The target is a translation factor from Thermococcus sp.

Target sequence: MGLLRRIFGGKRGGLEPGRPTGQIEVLEQCEGGKNHLRVRVLDGLVYPGYRVSKKGRMPIRRLMMKGREVDFAVEGDIVDVILDGELDAKAGDTLKVYIV

Starting nanobody, numbered sequentially along the chain: QVQLQESGGGLEQPGGSLRLSCATSGVIISGTPIGWYRQAPGKQRELVATFLGRTIIDYADFVEGRFTISRDNAKNTVYLQMNGLRPEDTAVYYCHALVRGRGSVDATDYWGQGTQVTVSS

The two are predicted to dock like this:
């Protein structure tokens, strides 16, 4: 069911292309290559393939909860975000999540 | 057990207004992705408007500011105010929620039965 995976299509106007689908707070940058964050979802919706924005938009490879891969995360969830690359983040950072 | 129940559909003239309601039970709607989709004859079901979380809302482009989604968390009800209705808005409108079950890491899509909106041509 991909109904909630609507792509914000246009890179139109503004400082950041598209509209955020979610907002996350970094709880911890986990060890091992800066590609693994433990976060709390503050608002919205987070899926694998969505992008975490700091100095660019880093794709999410996987979401893990309680040692298991999950299909998405929503407000209040604490999840491990496995990224497709390195992202330097600190506990307390608030980051936005975008489809593209 | 999650239940979604739509109401408020009907027949309207172009330019008219309707307010749809989605009464919910078995779900805490604050923070839950919940909203409205529609399906016209011969077409695929498509997004109209949905909360993605507590404050983030996604509207389909065709809404063009005519519809407004809202909710009353205390009444567990989500609304769609539809203004400036057009014949192209004729469809069955469905309430949808994406809910993770208690103790589960998996989510389930829940759909209401739908409410018919018909805008005369």
């Amino acid at each position: 069911m991909g109904l909630l995976r609507r792509i914000f299509g246009g890179k139109r106007g503004g400082l950041e292309p598209g509209r955020p689908t979610g907002q996350i707070e970094v709880l911890e940058q986990c060890e091992g290559g800066k590609n693994h964050l433990r976060v709390r979802v503050l608002d919205g919706l987070v899926y694998p393939g969505y992008r975490v924005s700091k100095k660019g938009r880093m794709p999410i490879r996987r979401l893990m909860m309680k040692g298991r891969e999950v299909d998405f995360a929503v407000e209040g969830d604490i999840v491990d975000v496995i990224l497709d690359g390195e992202l330097d983040a600190k506990a307390g950072d608030t980051l936005k999540v975008y489809i593209v | 057990q999650v239940q979604l129940q739509e109401s408020g559909g009907g027949l309207e003239q172009p330019g008219g207004s309707l307010r749809l309601s989605c009464a919910t039970s078995g779900v805490i709607i604050s923070g839950t992705p919940i909203g409205w989709y529609r399906q016209a004859p011969g077409k695929q079901r498509e997004l109209v408007a949905t909360f993605l979380g507590r404050t983030i809302i996604d509207y389909a482009d065709f809404v063009e500011g005519r519809f407004t989604i809202s909710r009353d968390n205390a009444k567990n009800t989500v609304y769609l105010q539809m203004n400036g209705l057009r014949p192209e808005d004729t469809a069955v409108y469905y309430c949808h929620a994406l809910v993770r079950g208690r103790g589960s890491v998996d989510a389930t899509d829940y759909w209401g039965q739908g409410t018919q909106v018909t805008v005369s041509s």

Every structure and binding effect described here is computed, not measured.

## Val105Phe

Binder Val105, in CDR3, rests against target Met65 and Val70. The Val105Phe variant brings no gain and no loss in predicted binding, so the starting design remains the current lead. The ring also reaches target Lys66 and Arg68, but touching these flexible side chains apparently adds little.

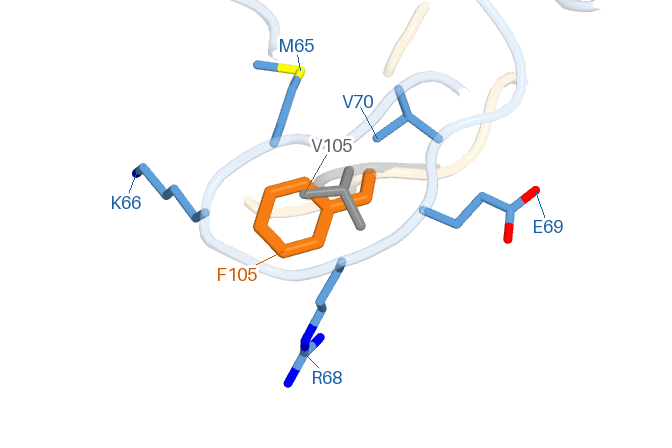
Val105Phe beside target Met65, Lys66, Arg68 and Val70, with the old side chain gray, the new one orange and target residues blue. In every panel, a dashed line is a polar contact in that particular model; the description keeps to bonds found in a majority of the models.

## Thr55Ser and Val105Pro

Binder Thr55, in CDR2, hydrogen-bonds to target Asp43 through both backbone and side chain, while Val105 meets target Met65 and Val70. Following Thr55Ser and Val105Pro, predicted affinity is maintained, and the current lead stays. Serine preserves both bonds, and proline lies against target Arg68 and Val70. Keeping a hydroxyl at 55 probably helps the pair pass unnoticed.

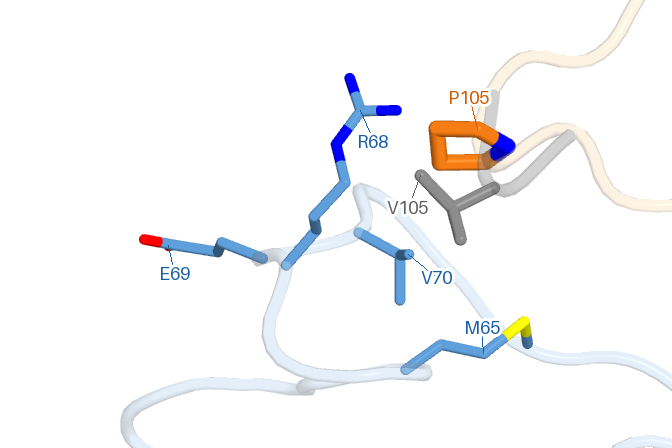
Val105Pro with target Met65, Arg68 and Val70.

## Arg54Ser

In CDR2, binder Arg54 forms a salt bridge with target Glu75, and its backbone bonds to target Asp43 and Glu75. Think of Arg54Ser as a predicted upgrade to binding; it becomes the current lead. Serine keeps the backbone bonds and hydrogen-bonds to Glu75, while binder Leu52 gains contact with target Gly44. A short polar group may suit this acidic spot because it costs less to immobilize than arginine.

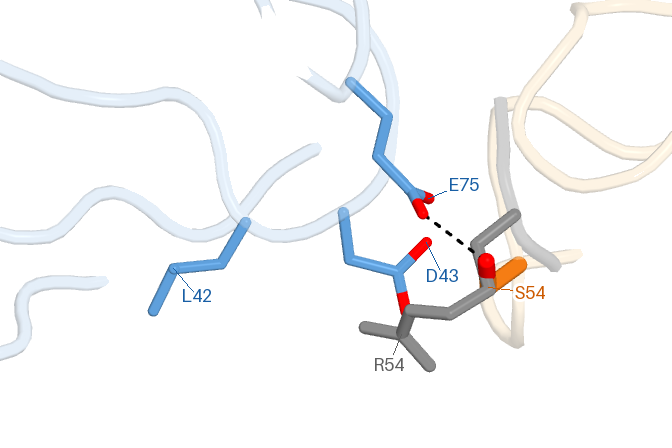
Arg54Ser with target Asp43 and Glu75.

## Asp58Gly

In the current lead, CDR2 residue Asp58 lies against target Arg12. The Asp58Gly variant is a keeper, predicted to bind better. Glycine only grazes target Leu15, but the pose shifts: binder Leu47 meets that leucine, binder Tyr59 makes a backbone-to-backbone hydrogen bond with target Glu16, and binder Asp61 forms a salt bridge with target Arg12. Removing the side chain seems to let this target loop settle against the nanobody.

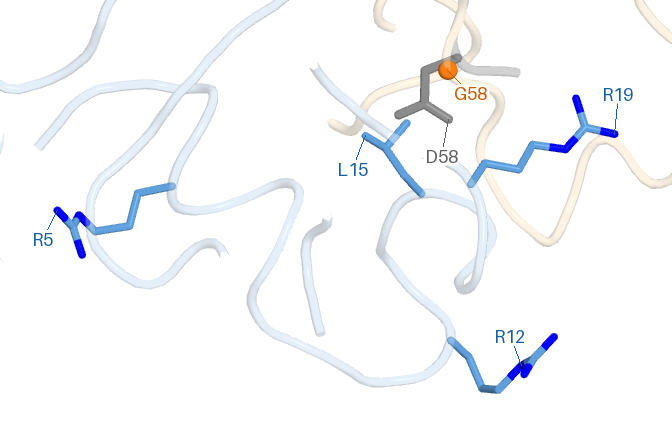
Asp58Gly with target Arg12 and Leu15.

## Thr55Gln and Tyr59Pro

These CDR2 mutations replace Thr55, bonded to target Asp43, and Tyr59, bonded to the backbone of target Glu16. Predicted affinity falls sharply relative to the current lead, and the pair is discarded. The variant cannot be placed reliably on the target, so its contacts are unknown. Proline lacks a backbone NH and glutamine may be too long for the Asp43 site, but either could be responsible.

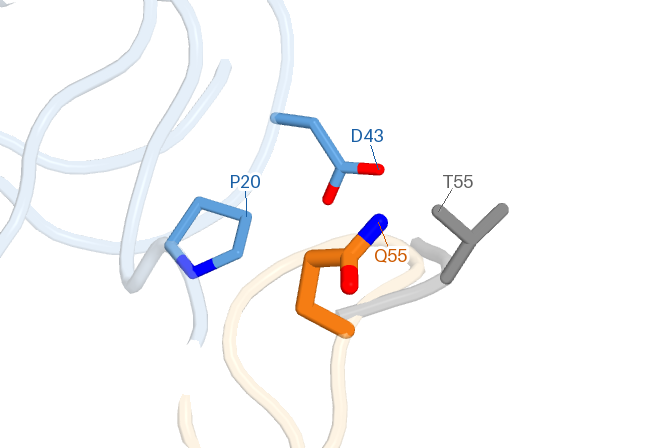
Thr55Gln laid onto the earlier design's pose, near target Pro20 and Asp43.

## Gly103Val and Val105Glu

In CDR3, the backbone of Gly103 bonds to target Lys66, and Val105 touches target Met65, Lys66, Arg68 and Val70. Think of Gly103Val with Val105Glu as neutral for predicted binding; neither is kept. Binder Val103 has no stable contact, while Glu105 forms a salt bridge with target Lys66. The charge pair may offset the lost bond and packing.

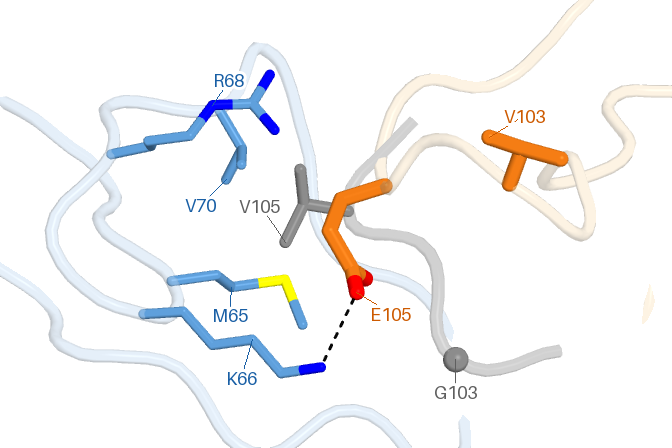
Val105Glu and Gly103Val with target Met65, Lys66, Arg68 and Val70.

## Ile56Tyr and Leu98Arg

CDR2 residue Ile56 covers target Thr21, Gly22, Asp43 and Gly44, and CDR3 residue Leu98 leans on target Phe72. The Ile56Tyr and Leu98Arg variant is one to drop, predicted to bind worse. Tyrosine extends to target Pro20 and Gln23, and arginine keeps Phe72 while bonding to target Tyr47. These added contacts do not explain the loss, though crowding or a partly buried charge might.

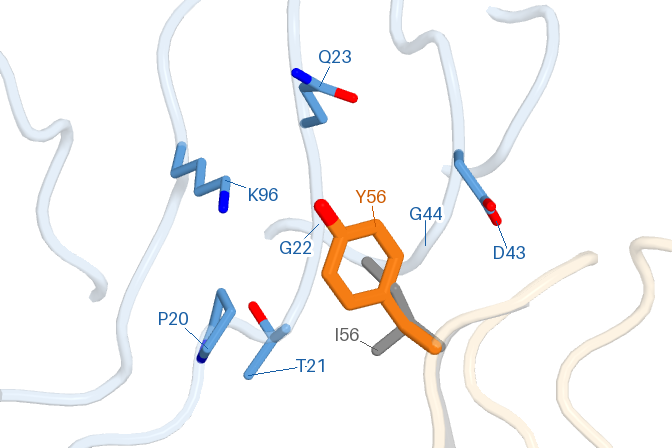
Ile56Tyr with target Pro20 through Gln23, Asp43 and Gly44.

## Leu52Ser

Binder Leu52, in CDR2, nestles against target Thr21, Gly44 and Leu45. Following Leu52Ser, predicted affinity decreases steeply, so leucine stays. No dependable pose emerges. A small polar side chain presumably leaves this largely nonpolar patch unfilled.

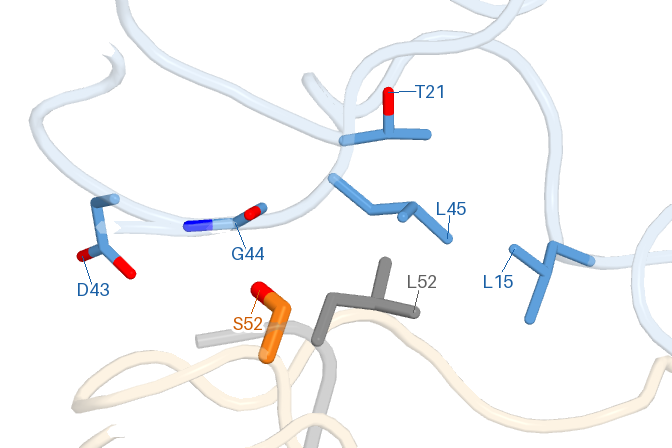
Leu52Ser laid onto the earlier design's pose, near target Thr21, Gly44 and Leu45.

## Tyr59Arg and Asp106Gln

Binder Tyr59 pairs with the backbone of target Glu16, while Asp106 in CDR3 just brushes target Arg68. Think of Tyr59Arg with Asp106Gln as a large predicted downgrade, and one left behind. The pose shifts, leaving arginine only skimming target Lys11, Gly13 and Gly14, and glutamine skimming target Asp71. Binder Leu47 and Asp61 lose their holds on target Leu15, Arg12 and Gly14. That points toward position 59, although the pair does not isolate it.

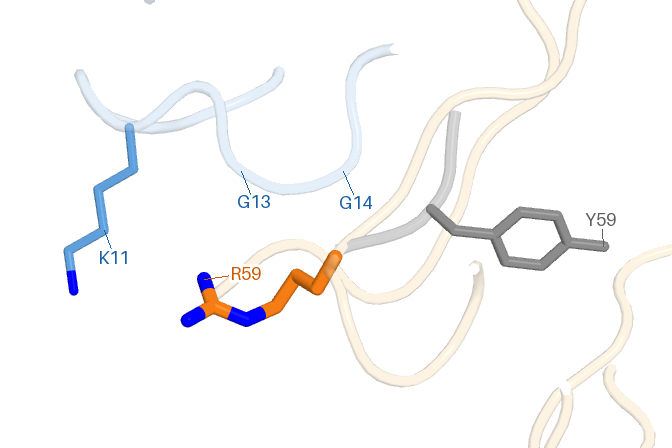
Tyr59Arg near target Lys11, Gly13 and Gly14, with the old binder laid onto the new pose.

## Thr32Ile and Asp109Glu

Neither Thr32 in CDR1 nor Asp109 in CDR3 touches the target consistently. The Thr32Ile and Asp109Glu variant is predicted to bind better and becomes the current lead. The longer glutamate reaches Leu4 on the target helix, while isoleucine still has no steady partner. The gain could come from that new packing, from an effect on CDR1 shape, or both.

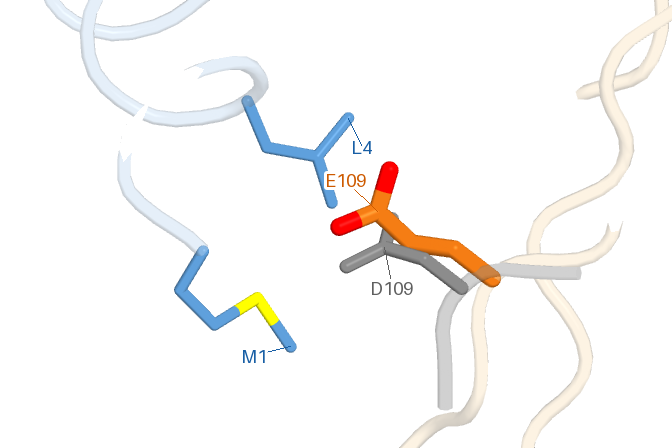
Asp109Glu with target Met1 and Leu4.

## Gly58Asp

Gly58Asp restores the original binder residue where glycine lightly touches target Leu15. Against the current lead, predicted affinity decreases greatly, and glycine stays. Aspartate contacts Leu15 and bonds to its backbone, but binder Leu47 loses that leucine and binder Tyr59 loses its bond to target Glu16. The side chain apparently wins contacts at its neighbors' expense.

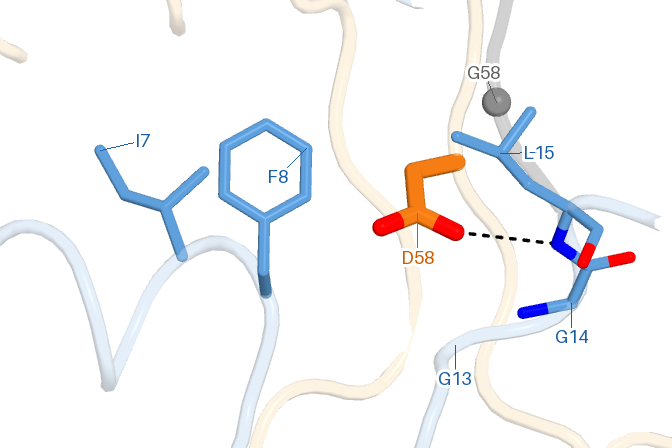
Gly58Asp with target Phe8, Gly14 and Leu15.

## Ser54Asp and Gly58Asn

Binder Ser54 bonds to target Asp43 and Glu75, and Gly58 sits beside target Leu15. The Ser54Asp and Gly58Asn pair is best read as a severe predicted downgrade, and is rejected. Aspartate retains the backbone bonds but puts a negative charge beside Glu75. Asparagine presses on Leu15, and the bond from binder Tyr59 to target Glu16 disappears again. Both repulsion and crowding plausibly contribute.

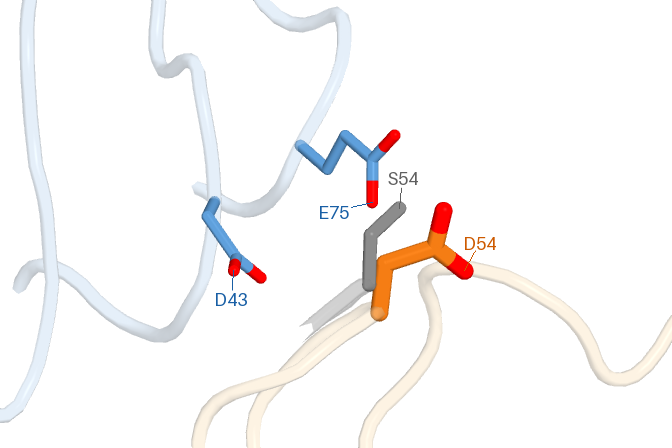
Ser54Asp with target Asp43 and Glu75.

## Gly31Ser and His96Trp

Gly31 in CDR1 makes only glancing contact with target Glu75, as does His96 in CDR3 with target Leu4. The Gly31Ser and His96Trp variant shows no predicted gain or loss and is not adopted. Serine now rests on Glu75, and tryptophan spans target Leu4 and Phe8. The contacts do not reveal why the extra packing earns nothing.

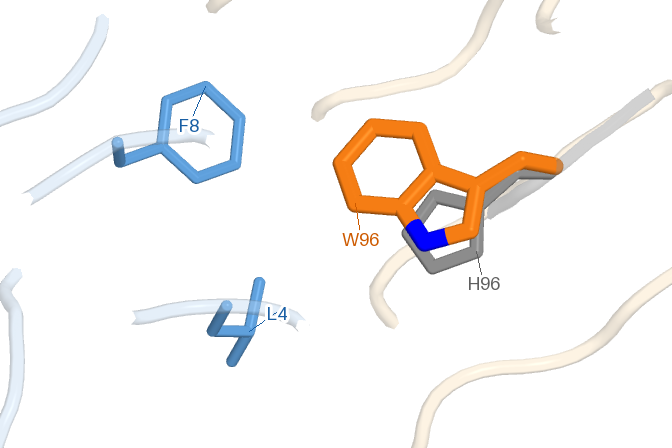
His96Trp with target Leu4 and Phe8.

## Val105Ile

In the current lead, Val105 contacts target Met65 and Lys66. Following Val105Ile, predicted affinity holds steady, and valine stays. Isoleucine adds target Arg68 and Val70, reaching the same residues as phenylalanine. This patch seems flexible enough to accept varied side chains without rewarding them.

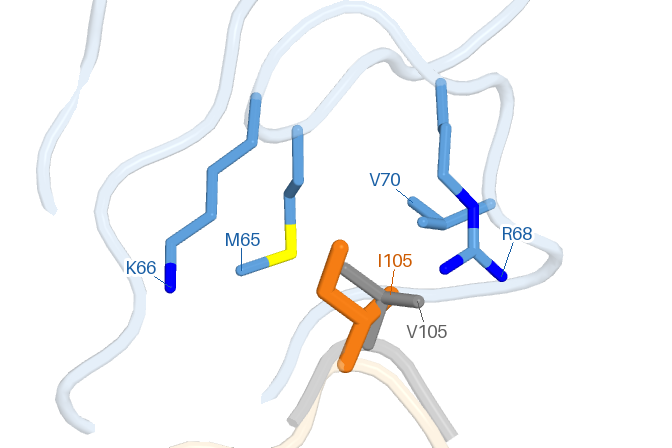
Val105Ile with target Met65, Lys66, Arg68 and Val70.

## Ile57Thr

Binder Ile57 lies in CDR2 but has no lasting target contact. Think of Ile57Thr as an upgrade to predicted binding, carried forward in the current lead. Threonine makes no steady contact either, but binder Leu52 now reaches target Leu15. The benefit is probably indirect, perhaps a small adjustment in how CDR2 sits.

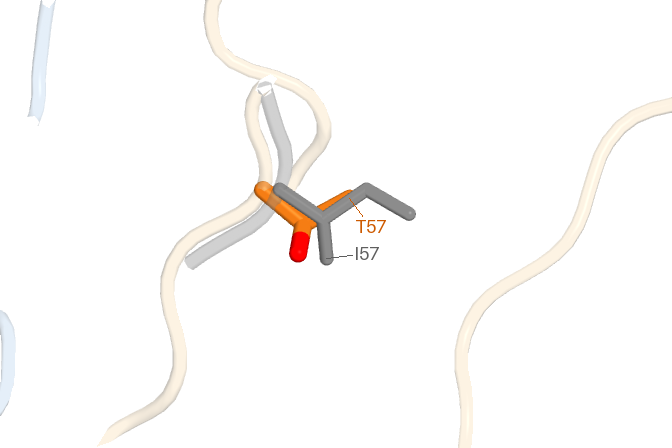
Ile57Thr, with no target residue close enough to be drawn.

## Leu52Val

Binder Leu52 now touches target Phe8, Leu15, Thr21, Gly44 and Leu45. The Leu52Val variant is one to drop, predicted to bind far worse. Valine retains only Phe8, and binder Tyr59 and Glu109 lose target Glu16 and Leu4, respectively. Taken with serine, this suggests that the site needs leucine's reach as well as its hydrophobicity.

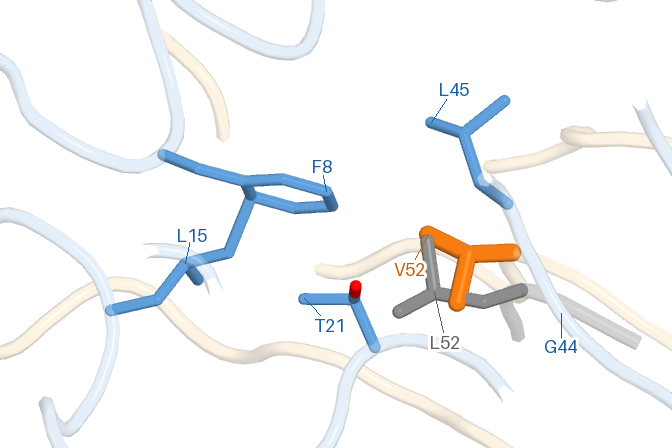
Leu52Val with target Phe8, Leu15, Thr21, Gly44 and Leu45.

## Ile56Arg

Binder Ile56 lies across target Thr21, Gly22, Asp43 and Gly44. Following Ile56Arg, predicted affinity falls far below that of the current lead, which stays. Arginine forms a salt bridge with Asp43 and bonds to the backbone of target Pro20, but binder Ser54 and Thr55 lose their hydrogen bonds to Asp43. The new charge pair appears a poor substitute for that network.

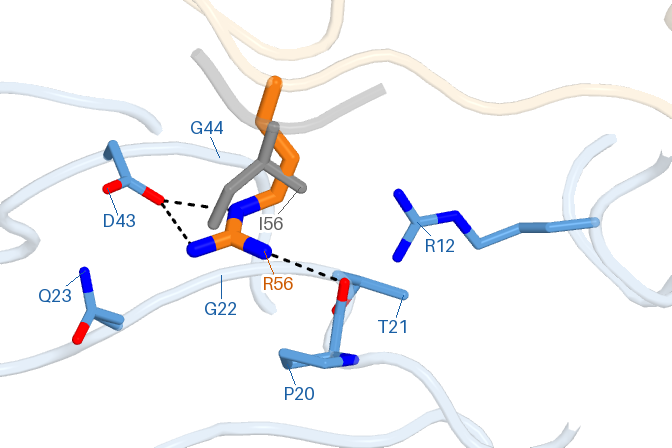
Ile56Arg with target Pro20, Thr21, Gly22 and Asp43.

## His96Leu

Binder His96 scarcely reaches target Leu4. Think of His96Leu as neutral for predicted binding; histidine stays. Leucine is equally marginal against Leu4, although binder Leu47 and Leu98 pick up target Gly14 and Phe8, respectively. As the tryptophan variant also suggests, little seems to depend on position 96.

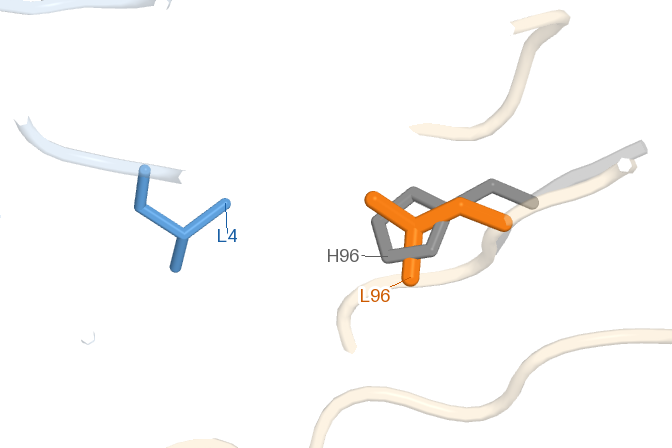
His96Leu with target Leu4.

## The final design and what the target favors

The best design carries Thr32Ile, Arg54Ser, Ile57Thr, Asp58Gly and Asp109Glu. It is predicted to bind far better than the starting nanobody, with a confidently modelled interface.

Final sequence: QVQLQESGGGLEQPGGSLRLSCATSGVIISGIPIGWYRQAPGKQRELVATFLGSTITGYADFVEGRFTISRDNAKNTVYLQMNGLRPEDTAVYYCHALVRGRGSVDATEYWGQGTQVTVSS

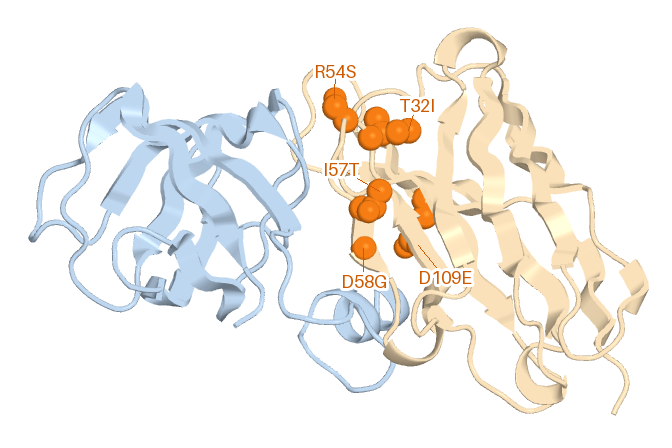
The final complex, with the target pale blue, the binder pale orange and side chains that differ from the start as orange spheres.

The predictions favor a binder anchored by CDR2. That means leucine at 52 to fill the patch around target Leu45, small hydroxyl residues at 54 and 55 to bond with target Glu75 and Asp43, and isoleucine at 56 to pack without disturbing those bonds. Glycine at 58 appears to make room for binder Leu47 and Tyr59 to engage target Leu15 and Glu16. Threonine at 57 is favored too, as is the combination of isoleucine at 32 and glutamate at 109.

Around this core, binder Leu98 and Ala107 cover target Phe72, binder Arg100 pairs with target Asp77, and binder Tyr37, Glu109 and Trp111 meet the target helix, though none is tested alone. Binder positions 96 and 105 tolerate change without improving.

The predictions argue against shortening residue 52, placing arginine at 56 or adding a side chain at 58. Paired mutations also cast suspicion on a negative charge at 54 and on replacing binder Tyr59. Above all, they favor preserving the backbone hydrogen bonds of CDR2 over gaining side-chain contacts that displace them.